User: The target is the Swt1-like HEPN domain-containing protein from Brachyspira aalborgi.

Target sequence: MSNKKQEKINIPKEYIDTLKKAKELYSNIFSFEIGLRLAIDKHLTEWIGKEWWNIRLSKDMPDIFKYAEEHKKQSSIINENEIDKSIHNIHFITIGHLSEIVKKYKETFIPEVFPNLHFFLGHIEYIIKIRNCCCHMHPNIDKEYIKTLKAETLILSKIINSKII

Starting minibinder: MSEELKKELAKRLKAALKSGKFTKEEVREMLAEAIKTGKHKEFAQVKQKAAEEAGASEEAISKFLDIFLALVAEHRRKNS

Predicted starting complex, target first:
Amino acid sequence: MSNKKQEKINIPKEYIDTLKKAKELYSNIFSFEIGLRLAIDKHLTEWIGKEWWNIRLSKDMPDIFKYAEEHKKQSSIINENEIDKSIHNIHFITIGHLSEIVKKYKETFIPEVFPNLHFFLGHIEYIIKIRNCCCHMHPNIDKEYIKTLKAETLILSKIINSKII
Amino acid sequence: MSEELKKELAKRLKAALKSGKFTKEEVREMLAEAIKTGKHKEFAQVKQKAAEEAGASEEAISKFLDIFLALVAEHRRKNS
């Protein structure tokens, strides 16, 4: 397990802080998005049933249902070692699709989980905005974006952990 | 909800979901106590177990869900 040879292009020293910020930002987004998907699945399983995706979402939001199946097939072609039949299809849709699902079944989420729909949509839209701004590999990631993303994801994560998980 | 109420509710839900022949008013009656006491989630859990035990069809489950969500939305409009 010798790791003596670098396999990377040398990055000028002034960009090392940018790299550290990018890693921190991505770690936060990754954790949040996985957590949100798991929470929605758990919540809708409890309210609608174990087969909520196949029985109900397929009828209510057929475009999202189809998107997930197509994306899952594409992922299997590219990554043949990652085919796991137990992976829920919710992991193959966008974060924007997740917000649409919450909106569609708002009677189960509001006010049980979130105080109102505007609250949820406002925070999730802001998180998406920051995510998109910061994923372009630009030098000089603004510290305020990292700080704001942590705050916004923390707000929703605390609610989710308290009310769903 | 008391365990006695849950058992009685489960029996009613099994019969309704197995037959697939139930009305909005019948579901309203079954849901009335849960709505009054804020136990919607507990009702949903009892319903899920009853559907599994009855071997309820996808059609019956979807019909029941439409009515359930409509009644929850109706209650919230009246109390907003």

Reply: All structures here are computed rather than measured, as is every verdict on whether a substitution strengthens, weakens or preserves binding.

User: What does R76Q do in the binder's helix 4?

Reply: It is predicted to leave binding about the same. Glutamine keeps arginine's hydrogen bonds to the backbone of target E107 and I110, and rests against E107 instead of P111. The starting design remains the incumbent.

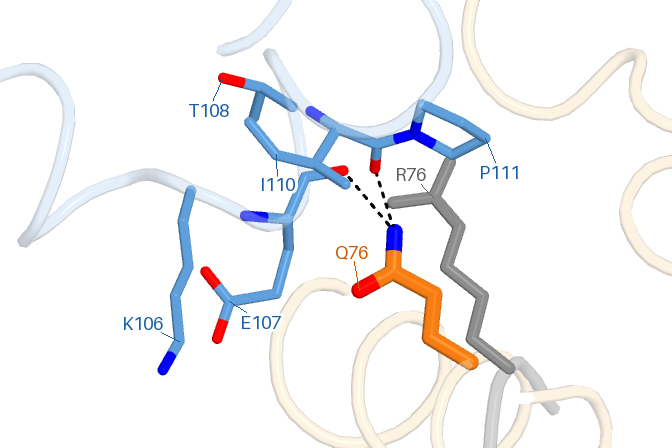
R76Q near target E107, I110 and P111, with the old side chain gray, the new one orange and target residues blue. Each close-up shows one of several predicted models, with close polar atoms joined by dashes; the discussion ignores those that don't recur across predictions.

User: And R76T?

Reply: Predicted binding again holds level, so the incumbent stays. The shorter threonine loses those hydrogen bonds and only grazes target I110 and P111, while binder V72 settles against target E107. The bonds appear dispensable in this design.

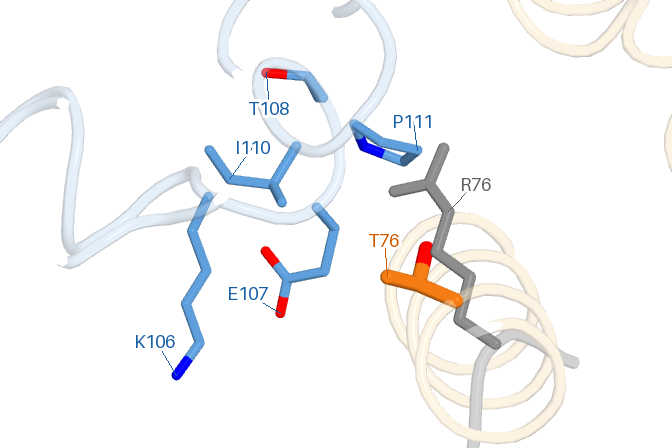
R76T beside target E107, I110 and P111.

User: What about L69F, in the same helix?

Reply: No real change in binding is expected, and it is not kept. Leucine just brushes target E107 and T108, whereas phenylalanine lies against I48, Y105 and T108. Binder A73 loses contact with target E107, which may offset the ring's gains.

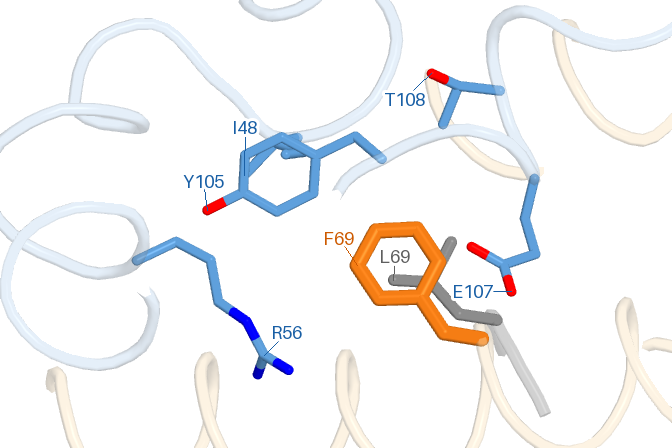
L69F with target I48, Y105, E107 and T108.

User: How does Q48W/S62D fare?

Reply: This pair is predicted to diminish binding. In helix 3, tryptophan gives up glutamine's hydrogen bond to the target I48 backbone and lies against target G49 and K50. In helix 4, aspartate trades serine's backbone hydrogen bond to target R56 for salt bridges with R56 and K59, and binder E58 leaves target I55. The new charge pairs do not rescue the design, though neither substitution can be blamed alone.

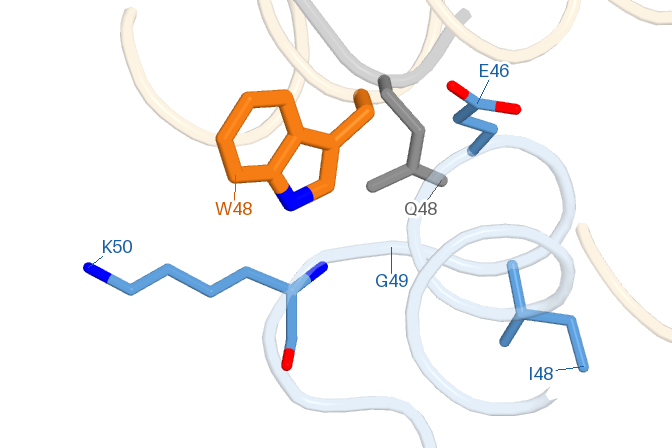
Q48W near target I48, G49 and K50.

User: What happens with K41Q/K47H, both in helix 3?

Reply: Binding is predicted to diminish. In the incumbent, binder K41 forms a salt bridge with target E46 and touches W47, while binder K47 hydrogen-bonds to the target I48 backbone. The variant cannot be placed reliably, so its contacts offer no explanation.

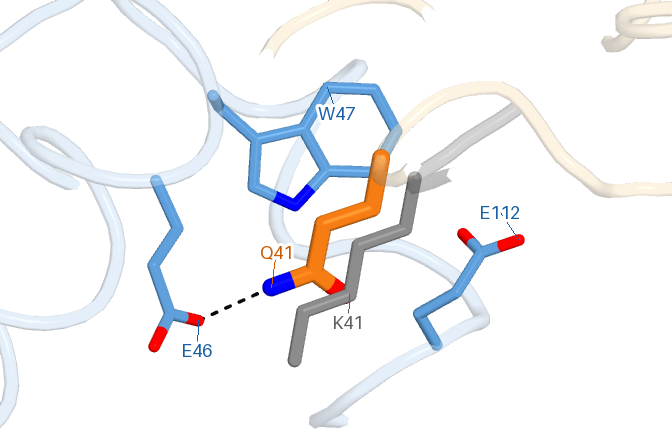
K41Q with target E46, W47 and E112.

User: And V72A/A73I in helix 4?

Reply: They are predicted to diminish binding sharply. Both original residues sit by target E107, A73 closely and V72 loosely. A branched isoleucine might crowd that spot, but the modelled arrangement is too uncertain to tell.

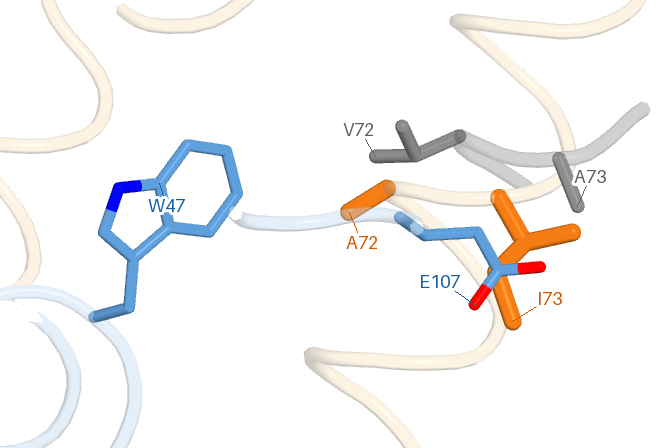
V72A/A73I with target W47 and E107.

User: What does F68Y do?

Reply: The added hydroxyl is predicted to diminish binding. Either ring lies against target W47 from helix 4, but with tyrosine, binder K41 loses its close fit to target E46 and W47. A new salt bridge from binder E52 to target K50 does not compensate. A polar group may be unwelcome beside the tryptophan.

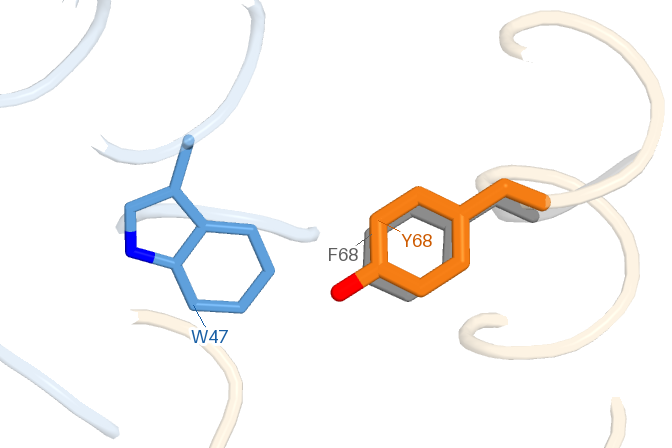
F68Y beside target W47.

User: How about H40L in helix 3?

Reply: It is predicted to boost binding greatly, and this design becomes the incumbent. Histidine and leucine both contact target W47, so the likely difference is chemical: a nonpolar side chain may cover the indole ring better than a polar imidazole. Binder V72 also closes on target E107, while binder K41 fits less snugly against target E46.

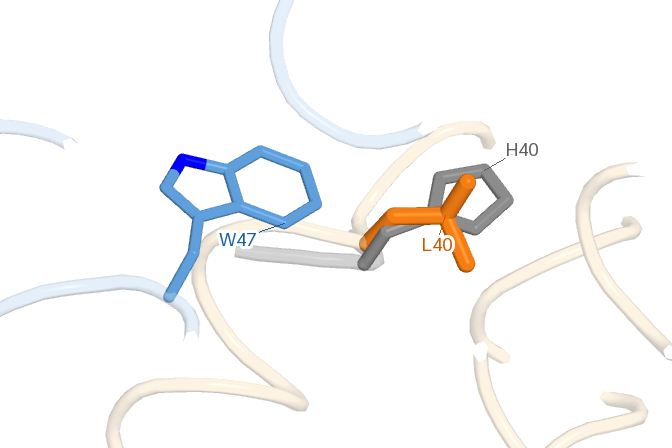
H40L beside target W47.

User: What comes of L40P/R76T?

Reply: The prediction is diminished binding. Proline still touches target W47, but threonine makes no lasting contact, giving up arginine's hold on target E107, I110 and P111 and its salt bridge with E112 in this incumbent. R76T was neutral earlier, so proline, which strains helices, is a suspect, although the background has changed.

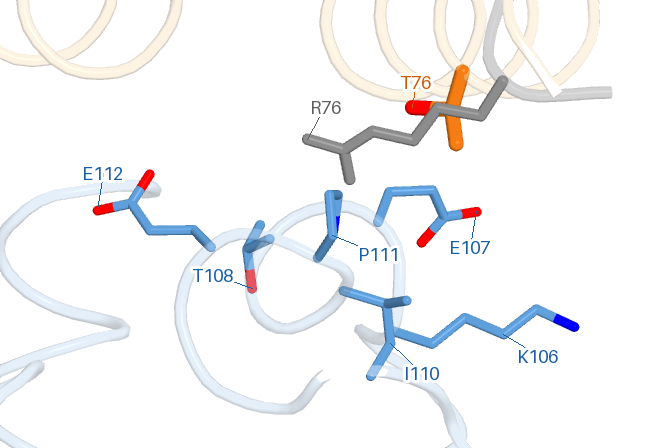
R76T near target E107, I110, P111 and E112.

User: And A44L/A73G?

Reply: Together they are predicted to diminish binding substantially. Leucine in helix 3 keeps alanine's contact with target W47, but glycine loses target E107. Binder V72 also parts from E107, and binder Q48 from target G49. Extra bulk may pry the surfaces apart, or glycine may loosen helix 4.

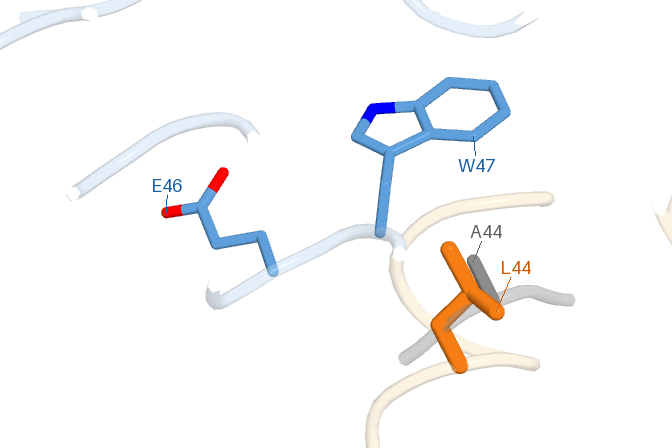
A44L with target E46 and W47.

User: What about S62Y/L69V?

Reply: A steep drop in binding is predicted. The incumbent's S62 hydrogen-bonds to target R56, and its L69 lightly contacts target Y105, E107 and T108. No dependable binding geometry emerges for the variant, leaving the cause open.

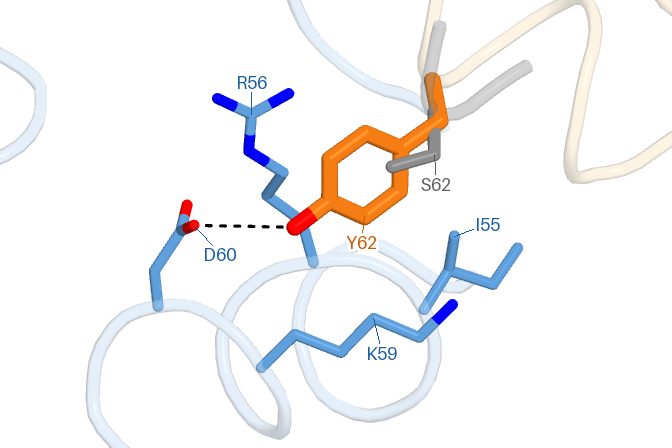
S62Y near target I55, R56, K59 and D60.

User: How does R76Y do?

Reply: It is predicted to diminish binding. Tyrosine rests against target I110 and P111 and keeps the hydrogen bond to the I110 backbone, but loses the one to E107 and the salt bridge with E112. Since glutamine and threonine were tolerated in the starting design, the rigid ring may fit poorly, or the charge may matter more in this incumbent.

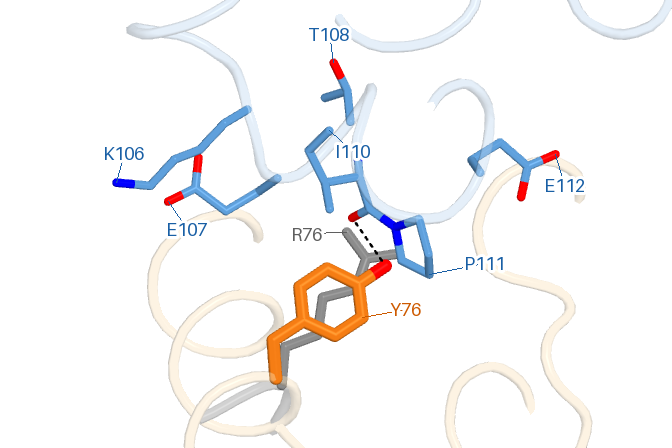
R76Y with target E107, I110, P111 and E112.

User: What follows from A44P/D66E?

Reply: Predicted binding diminishes markedly. Binder A44 normally nestles against target W47, and D66 in helix 4 forms a salt bridge with target R56. Glutamate keeps the charge, whereas proline could distort helix 3, but without a trustworthy model of the complex this is conjecture.

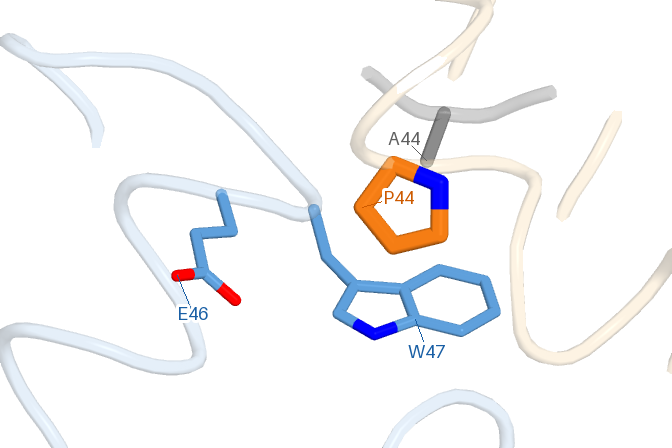
A44P beside target E46 and W47.

User: And Q48R?

Reply: Arginine is predicted to diminish binding. It keeps glutamine's contact with target G49 and also reaches E46, though without forming a salt bridge. As with tryptophan, a large side chain may suit this spot poorly.

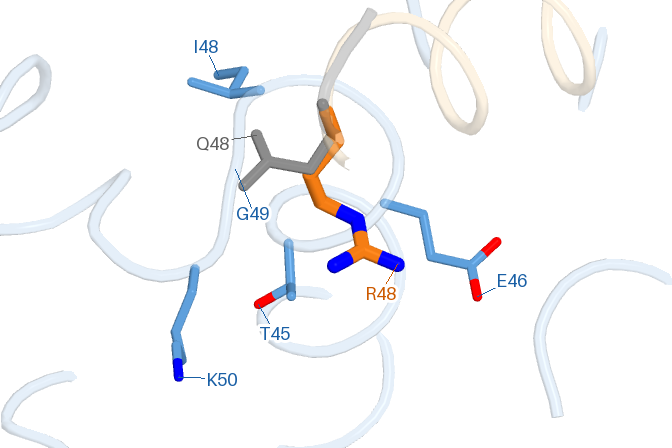
Q48R near target E46, G49 and K50.

User: What does L40E/L65Y do?

Reply: This design is predicted to diminish binding. Glutamate still meets target W47, but puts a charge where leucine was favored. Tyrosine in helix 4 keeps leucine's contacts with target I48 and R56 and adds W47 and T108. Meanwhile, binder K41 loses its salt bridge with target E46, binder S62 its backbone bond to target R56, and binder V72 its contact with target E107. Either substitution could be responsible.

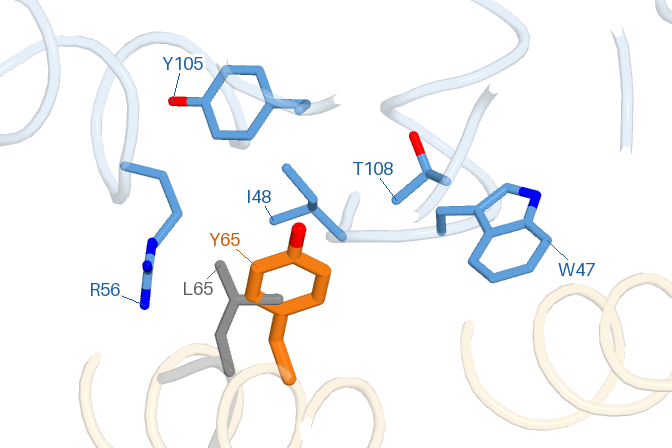
L65Y among target W47, I48, R56, Y105 and T108.

User: How about K41L/S62I?

Reply: Binding is predicted to be essentially preserved, and the incumbent stands. Leucine lies against target E46 and W47 without lysine's salt bridge. Isoleucine swaps serine's hydrogen bonds to target R56 for contact with I55, and binder L65 leaves R56. Nonpolar contact, plus a new hydrogen bond from binder Q48 to the target E46 backbone, may balance these losses.

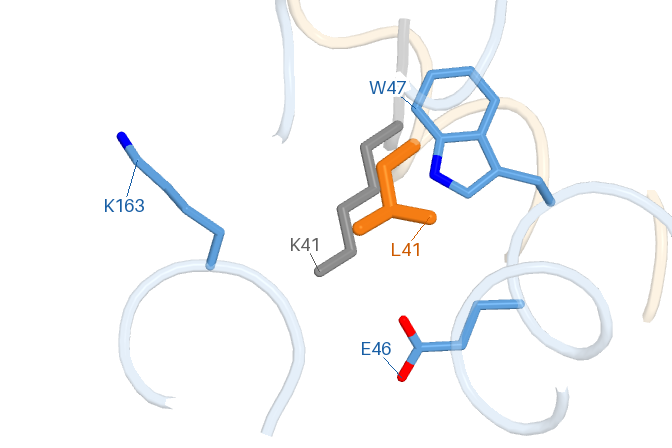
K41L with target E46, W47 and K163.

User: And K24R/E58K?

Reply: The pair is predicted to boost binding and joins H40L in the incumbent. Position 24, in helix 2, has no persistent target contact either way. At 58, in helix 4, lysine lies against target I55 as glutamate did, and binder K41 regains its close fit to target E46. These contacts do little to explain the gain or apportion it.

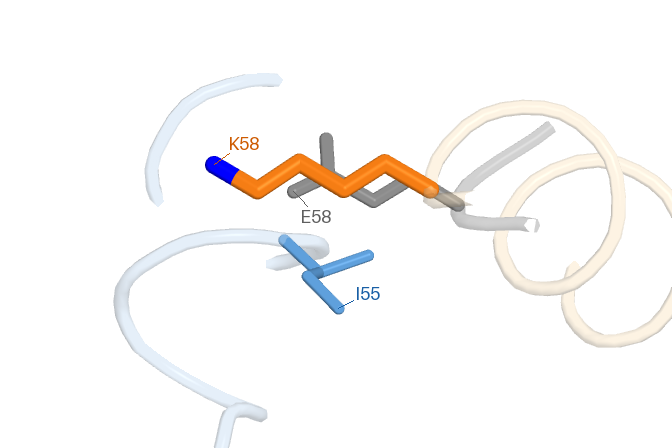
E58K beside target I55.

User: What happens with K47Q/Q48N?

Reply: A boost in binding is predicted, so both are carried forward. Glutamine at 47 drops lysine's hydrogen bond to the target I48 backbone and finds no stable partner. Asparagine at 48 keeps the contact with target G49 and adds hydrogen bonds to the backbone of target T45 and E46. Its shorter amide may be well placed to cap that target helix, though its effect is not isolated.

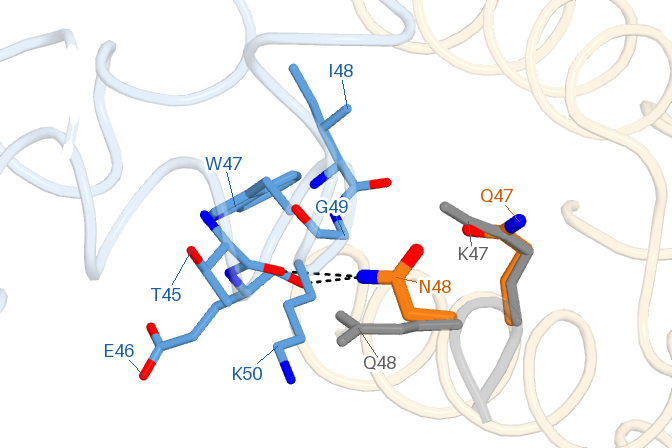
K47Q/Q48N near target T45, E46, W47, I48 and G49.

User: Which design is best overall?

Reply: The one carrying K24R/H40L/K47Q/Q48N/E58K. It is predicted to bind far better than the start, with a confidently modelled interface.

Final sequence: MSEELKKELAKRLKAALKSGKFTREEVREMLAEAIKTGKLKEFAQVQNKAAEEAGASKEAISKFLDIFLALVAEHRRKNS

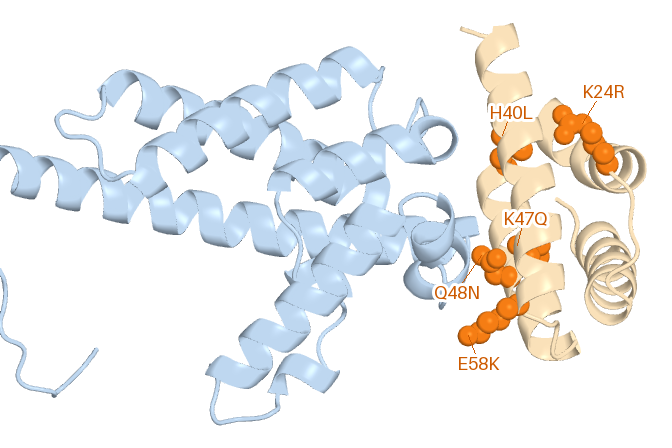
The final complex, with the target pale blue, the binder pale orange and side chains that differ from the start as orange spheres.

User: What does this target want from a binder?

Reply: The predictions favor nonpolar cover for target W47, supplied by binder L40, A44 and F68. Leucine at 40 is the clearest single gain. Beside this patch, they favor a short amide at binder position 48 to meet the backbone of target T45 and E46. Binder K41 pairs with target E46, although leucine is tolerated there alongside S62I.

Along helix 4, binder K58 and I61 lie against target I55, and binder L65 against target I48 and R56. Binder S62 hydrogen-bonds to target R56, while the acidic binder D66 pairs with target R56 and K59. Binder L69, V72 and A73 give nonpolar contact around target Y105 and E107, and binder R76 holds target E107, I110, P111 and E112, though smaller polar residues serve equally in the starting design.

The predictions disfavor tyrosine at binder positions 68 and 76, and arginine at 48. On weaker evidence from paired substitutions, they also disfavor tryptophan at 48, proline or glutamate at 40, and replacing the alanines at 44 and 73. Additional contacts or salt bridges alone do not ensure better predicted binding.